Single swaps in a nanobody modelled against Csm2

The target is the CRISPR system Cms protein Csm2 from Desulfovibrionaceae.

Target sequence: MIRYYTDKGTIDPELVDGQALKVARQLVVRYNDRIDQRNSIKSSQLRKFYGDVKSLELTWSNQQKSDAAFLGILPQIKMLKAKVAYAKGRGVVTHYFAQWIGDNVDQISKPDDFKAFLLHFEAVVGFCYGEGLKD

Starting nanobody, numbered sequentially along the chain: QVQLQESGGGLVQAGGSLRLSCKASGISVSRNIMTWYRQAPGKERELVALIISERTIYTVDSVKGRFTISRDNVQNTVYLEMNNLKPEDTAVYYCNADSWEEVRDYWGQGTQVTVSS

Computed backbone of the complex, before any changes:
């Protein structure tokens, strides 16, 4: 389970480090020191979902990241679960990716949660590329 | 039209330093995953460093501590500071911009870095 906050209520530094690296290694699966293309997330699908999240951040930012604006995008954040479930049903994303998106979306109810998710997802993308995920 | 133009390559002695630049037009470096790749003769192209934001930077282990990626959003330019250069760093260095908005990427033409012993 991804942990957003320390016991003191601050953003857990591991969210963008050890936790993100562990996720990336589950998304970019290796067999005999080579990327297992069949069991790994496609780079195009990773970017597509990351782009969906960044588009929501931009919408929120265009309204000065207000709490009221966050409530306006929260339904679209929750719709990411349906989007990833559809992609999983079509076989274009892995089960792990769909579960990871769902688990994160389930934690998002307030602006700080979405900020934590944005940081986490960005770190995961960086580590996936560092694991050799490209096209 | 999107263009990436690398510069700053050249011939340098081992232990020396170079600074590569990648000037972007038609896209914003702040809204893309910006990556430096390199390709030595007879070898596959390999990732060297990437930047998504100032807080999210990855550098491959073989150049960690020697190479630093950065960007200047006002000049719309990405840099690769290369220090303590070794002959094995000899390669053509390519800039890549990976757009999540268009789900595609763009490549520069490359700049040659040659490190002599």
């Amino acid at each position: 389970m991804i942990r957003y906050y320390t016991d003191k209520g601050t953003i857990d530094p591991e969210l963008v480090d050890g936790q993100a690296l562990k996720v990336a290694r589950q998304l970019v699966v290796r067999y005999n020191d080579r990327i297992d293309q069949r069991n790994s997330i496609k780079s195009s699908q990773l970017r597509k979902f990351y782009g969906d999240v960044k588009s929501l951040e931009l919408t929120w930012s265009n309204q000065q990241k207000s709490d009221a604006a966050f409530l306006g995008i929260l339904p679209q954040i929750k719709m990411l679960k349906a989007k990833v479930a559809y992609a999983k049903g079509r076989g274009v994303v892995t089960h792990y990716f769909a579960q990871w998106i769902g688990d994160n979306v389930d934690q998002i109810s307030k602006p700080d949660d979405f900020k934590a998710f944005l940081l986490h997802f960005e770190a995961v993308v960086g580590f996936c590329y560092g694991e050799g995920l490209k096209d | 039209q999107v263009q990436l133009q690398e510069s700053g390559g050249g011939l340098v002695q081992a232990g020396g330093s170079l600074r590569l630049s990648c000037k972007a037009s038609g896209i914003s470096v702040s809204r893309n995953i910006m990556t430096w790749y390199r390709q030595a003769p007879g070898k596959e192209r390999e990732l060297v460093a990437l930047i998504i934001s100032e807080r999210t930077i990855y550098t491959v282990d073989s150049v960690k501590g020697r190479f630093t990626i950065s960007r200047d959003n006002v000049q719309n330019t990405v840099y690769l500071e290369m220090n303590n250069l070794k002959p094995e760093d000899t390669a053509v260095y390519y800039c890549n911009a990976d757009s999540w908005e268009e789900v595609r990427d763009y490549w520069g033409q490359g700049t040659q870095v040659t490190v002599s012993s």

All structures and outcomes described here come from computational prediction, and none has been tested by experiment.

The first mutant carries Y58I in CDR2 of the nanobody, where the tyrosine lies against the target's G130 and hydrogen bonds to its backbone. The mutant is expected to be a stronger binder than the starting design and becomes the incumbent, the design on which the next swap is made. I58 gives up the hydrogen bond and rests on the target's G126 and F127 instead. A glycine leaves the surface of a helix exposed, and a compact hydrophobic side chain probably fits this shallow patch better than a long aromatic one.

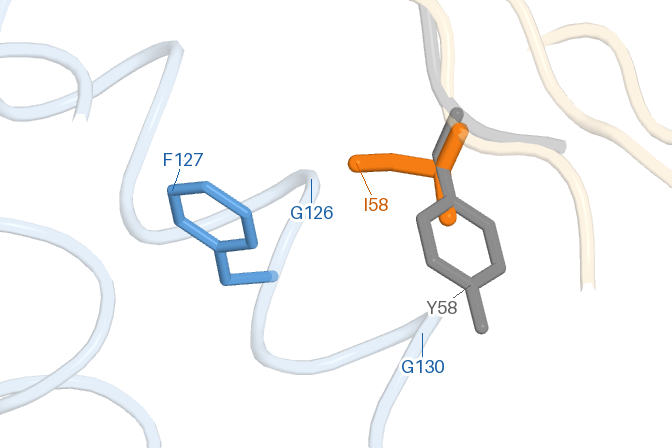
Y58I beside the target's G126, F127 and G130, with the old side chain in gray, the new one in orange and target residues in blue. Dashes in these pictures mark polar contacts in a single prediction; a bond that most other predictions lack is treated as absent in the text.

The next swap is D105W in CDR3. The aspartate pairs with the target's K134 in the starting design but has no consistent partner in the incumbent. Predicted binding is much weaker, and the swap is dropped. The mutant cannot be placed on the target with confidence. Lost contacts do not explain this, although the bulky ring may be hard to accommodate as this particular design sits.

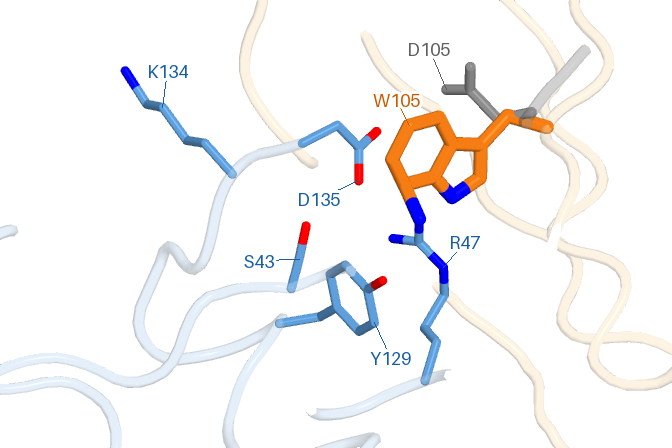
D105W with the target's S43, R47, Y129, K134 and D135.

S99W alters a CDR3 serine whose backbone hydrogen bonds to the target's R47. The swap is predicted to be strongly deleterious and is not kept. No reliable binding mode emerges. Because tryptophan could in principle make the same backbone bond, the cause may be indirect, such as a change in the shape of the loop.

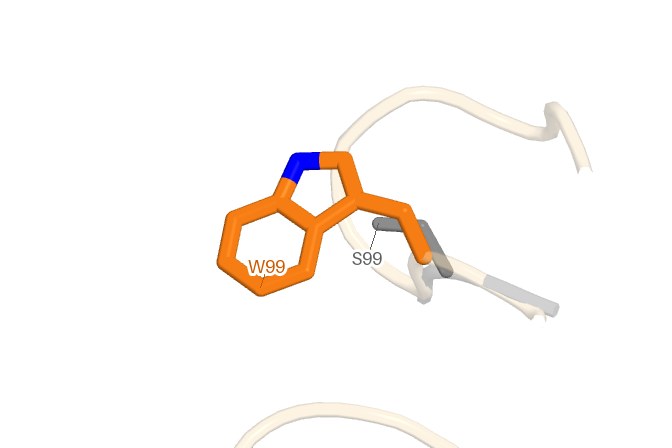
S99W, with no target residue near enough to be drawn.

In CDR2, L50R replaces a leucine that lies against the target's Y129. This mutant is expected to be a far weaker binder, so the incumbent stands. Its position on the target is uncertain. Arginine is long and charged, and plausibly suits a close, largely nonpolar contact poorly.

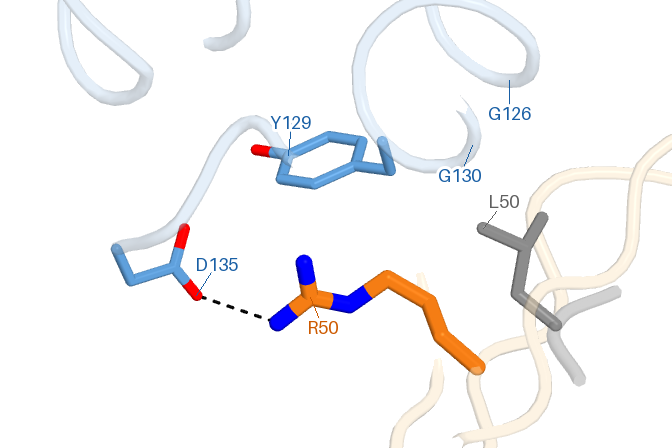
L50R with the target's G126, Y129, G130 and D135.

D98W removes a CDR3 aspartate that touches the target's R47 and Y129, forming a salt bridge with the former and a hydrogen bond with the latter. Predicted binding is much weaker, and the aspartate is retained. W98 still leans on R47 but makes neither polar interaction. The nanobody's D105 takes up a salt bridge with R47, while its I33 leaves Y129 and its S99 loses the backbone bond to R47. The small carboxylate appears to organize this part of the interface in a way that added bulk cannot.

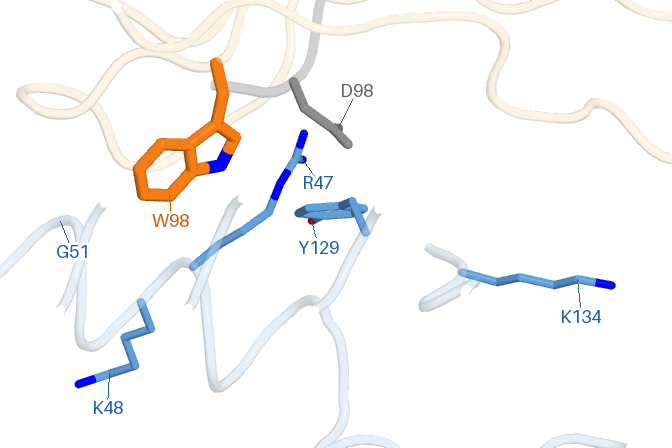
D98W with the target's R47, K48, G51, Y129 and K134.

I52T changes a CDR2 isoleucine that sits against the target's E122 and V125. The swap is predicted to be beneficial, and the incumbent now carries both Y58I and I52T. T52 keeps the contact with E122 and adds a hydrogen bond to it. Its neighbours readjust: the nanobody's I33 moves from Y129 to E122 and V125, and its L50 reaches G126, while its R55 leaves L119 and its T56 no longer hydrogen bonds to E122. Threonine likely succeeds by offering the target's carboxylate a hydroxyl while keeping the branched shape of isoleucine.

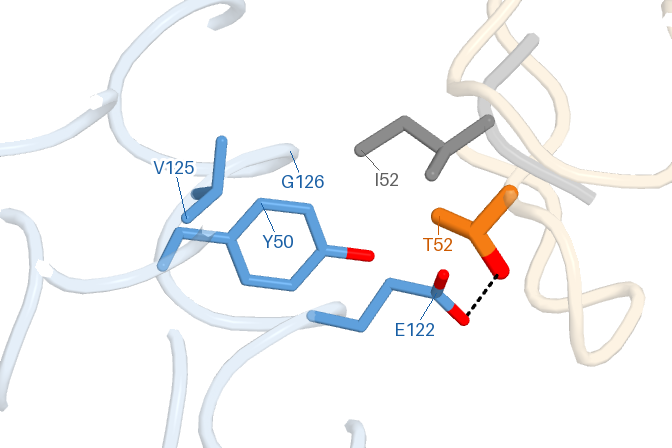
I52T with the target's Y50, E122, V125 and G126.

The adjacent swap, S53D, replaces a serine that hydrogen bonds to the target's K54 and E122, engaging E122 through its backbone as well. The mutant is expected to be a much weaker binder and is set aside. It has no well-defined placement. Although aspartate might pair with K54, it removes a hydrogen bond donor and puts a negative charge beside E122, and these costs presumably dominate.

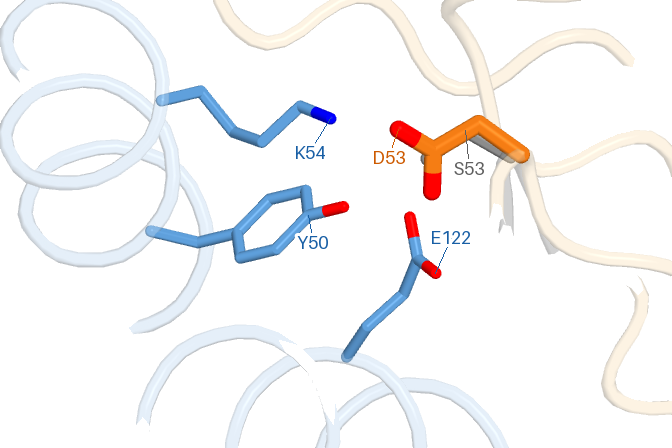
S53D, laid onto the incumbent's pose, with the target's Y50, K54 and E122.

T52V exchanges the threonine that touches and hydrogen bonds to the target's E122 for a residue of nearly the same shape. Predicted binding is weaker, and threonine stays. V52 still touches E122 but cannot hydrogen bond to it, and the nanobody shifts. Its I33 returns from E122 to Y129 and its R55 settles on L119 and E122, while its framework residue L47 loses Y129 and its L50 loses G126. Since valine has a methyl where threonine has a hydroxyl, the comparison suggests that the hydroxyl helps fix the pose.

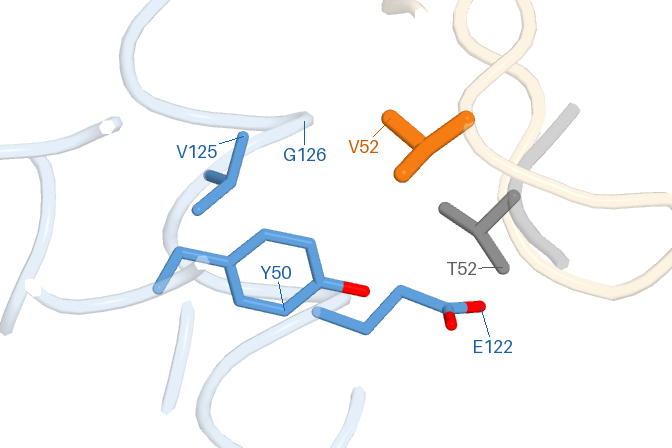
T52V with the target's Y50, E122, V125 and G126.

T52Y puts a hydroxyl on an aromatic ring in place of the same threonine, the partner of the target's E122. It is predicted to be strongly deleterious and is discarded. The modelled complex is unreliable. The ring is probably too large for the space against the helix and would carry its hydroxyl well beyond the original position.

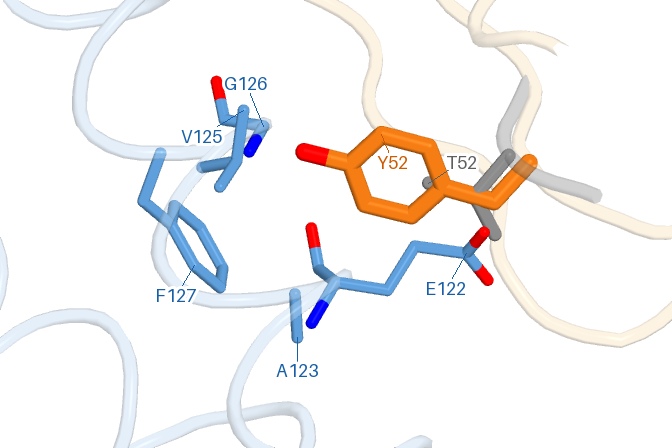
T52Y, laid onto the incumbent's pose, with the target's E122, A123, V125, G126 and F127.

T52S keeps the hydroxyl with which the threonine bonds to the target's E122 and removes only a methyl group. The mutant is expected to be a far weaker binder, leaving the incumbent unchanged. No clear docking arrangement is found, so a hydroxyl alone seems insufficient. Isoleucine, valine and threonine all support a defined pose and all branch at the beta carbon. That branch may fill space or steady the local backbone, with the hydroxyl helping only once it is present.

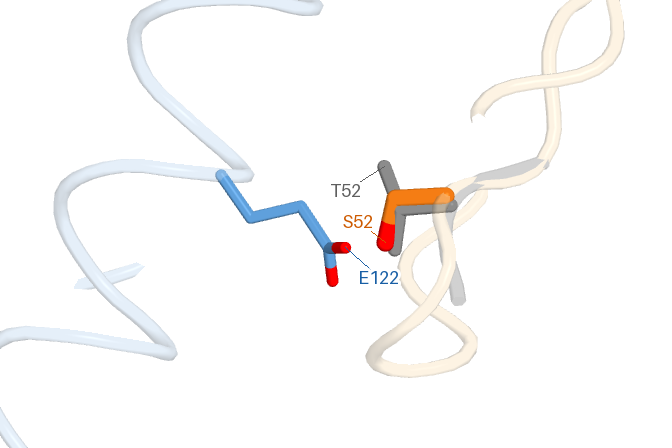
T52S, laid onto the incumbent's pose, with the target's E122.

L50H returns to the CDR2 leucine, which in the incumbent rests on the target's G126. Predicted binding is much weaker, and the swap is rejected. The mutant settles into no dependable position. A flat, polar imidazole is likely a poor substitute for an aliphatic side chain so close to the helix.

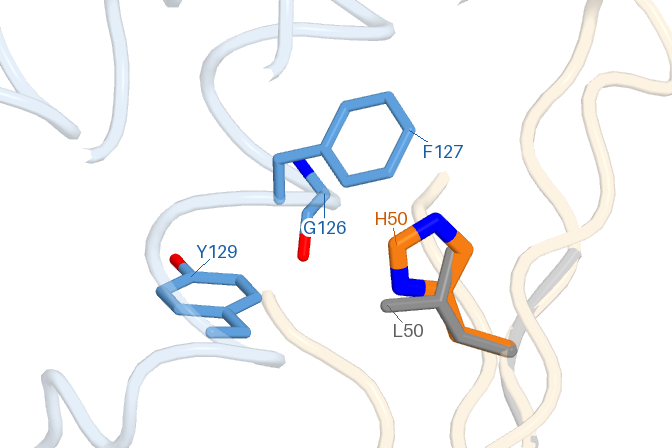
L50H, laid onto the incumbent's pose, with the target's G126, F127 and Y129.

In CDR3, W100N replaces a tryptophan that spreads over the target's Y50, G51, K54, S55 and L58. This swap is predicted to be highly deleterious and is not carried forward. The binding mode becomes uncertain. The indole can cover the opening left by G51 and meet the nonpolar parts of the surrounding side chains, a surface that asparagine is probably too small and polar to bury.

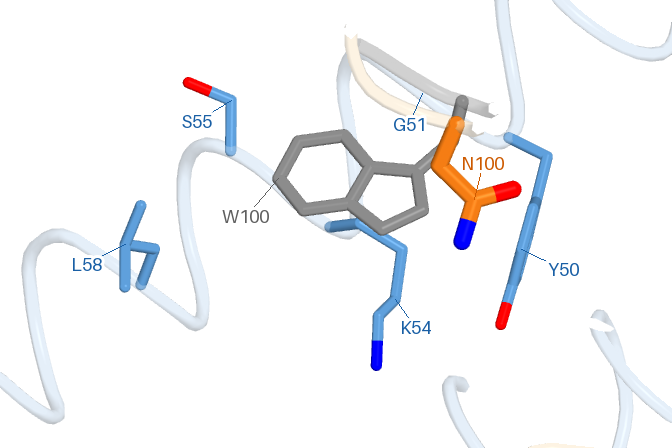
W100N with the target's Y50, G51, K54, S55 and L58.

L50Y tries a larger aromatic residue in place of the leucine on the target's G126. The mutant is expected to be a much weaker binder, and leucine is again retained. As with arginine and histidine, no trustworthy complex results. All three are more polar than leucine and differ from it in shape, which points to a snug hydrophobic site without separating the effects of fit and polarity.

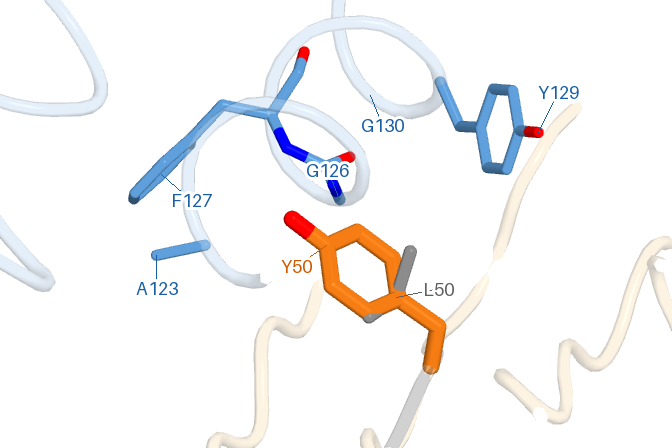
L50Y, laid onto the incumbent's pose, with the target's A123, G126, F127, Y129 and G130.

D105W is now made in the incumbent containing T52, where the CDR3 aspartate forms salt bridges with the target's R47 and K134. This time predicted binding is stronger, and the mutant becomes the incumbent. W105 lies against R47, Y129 and K134 and hydrogen bonds to Y129. The nanobody's I33 regains Y129 and the backbone of its V103 bonds to R47, although its Y37 and N96 lose their contacts with K134. An indole can pack well along arginine and lysine side chains, which seems to outweigh the lost salt bridges. The earlier D105W mutant differs only in having isoleucine at position 52, so the benefit depends on I52T, perhaps because the adjusted interface makes room for the ring.

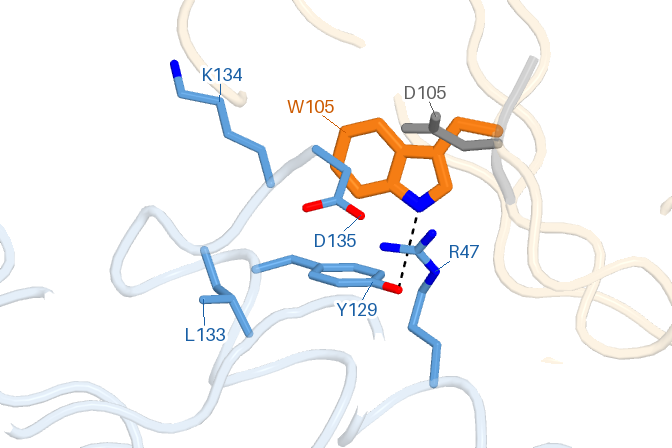
D105W with the target's R47, Y129, L133, K134 and D135.

I33E, in CDR1, replaces an isoleucine that touches the target's E122, V125 and Y129. The swap is predicted to be strongly deleterious, and the incumbent is kept. The mutant cannot be positioned reliably. Glutamate would bring a charge onto the nonpolar surface of V125 and Y129 and close to the like charge of E122, and both effects probably count against it.

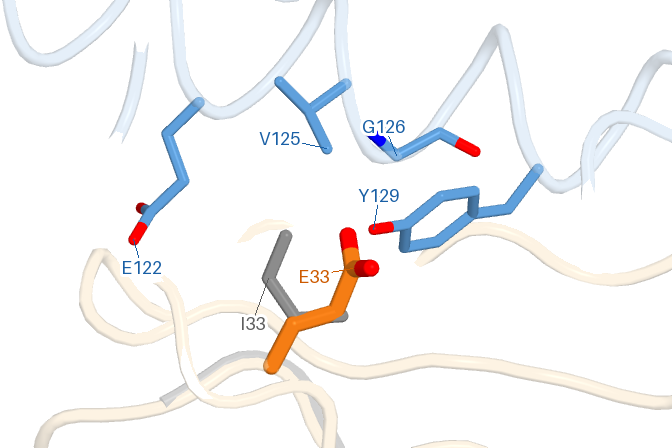
I33E, laid onto the incumbent's pose, with the target's E122, V125, G126 and Y129.

The best design overall combines Y58I, I52T and D105W. It is expected to be a much stronger binder than the starting nanobody, and its interface is modelled with confidence.

Final sequence: QVQLQESGGGLVQAGGSLRLSCKASGISVSRNIMTWYRQAPGKERELVALITSERTIITVDSVKGRFTISRDNVQNTVYLEMNNLKPEDTAVYYCNADSWEEVRWYWGQGTQVTVSS

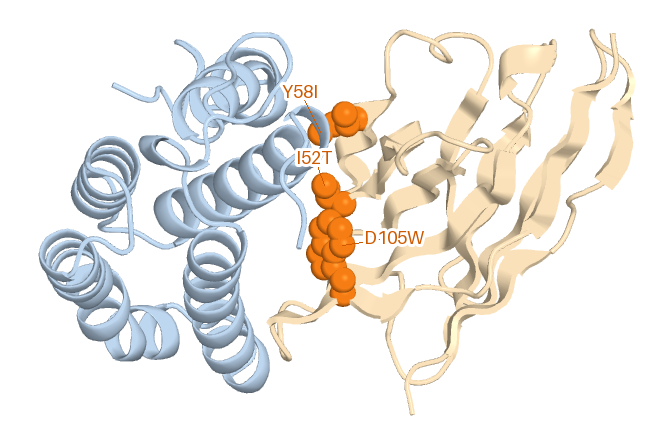
The whole final complex, with the target in pale blue, the nanobody in pale orange and the side chains that differ from the start as orange spheres.

The predictions favor a binder that covers the target's helical surface at V125, G126, F127 and Y129 with compact aliphatic side chains, here the nanobody's I33, L50 and I58, supported by its framework L47. At the target's E122 they favor small, neutral hydrogen bond donors: serine at binder position 53, and at position 52 threonine, which combines a hydroxyl with a beta branch. In CDR3 they favor tryptophan at position 100 over the target's Y50, G51 and K54, and aspartate at position 98 bonding to the target's Y129. Tryptophan at position 105, among the target's R47, Y129 and K134, is favored with T52 present but not with I52.

The changes to avoid are negative charge at binder positions 33 and 53, polar or aromatic replacements at 50, an aromatic or unbranched residue at 52, tryptophan at 98 or 99, and a small polar residue at 100. Across these mutants, the predictions reward a large ring only where the target appears to offer room for it, and that room can depend on a swap in another loop.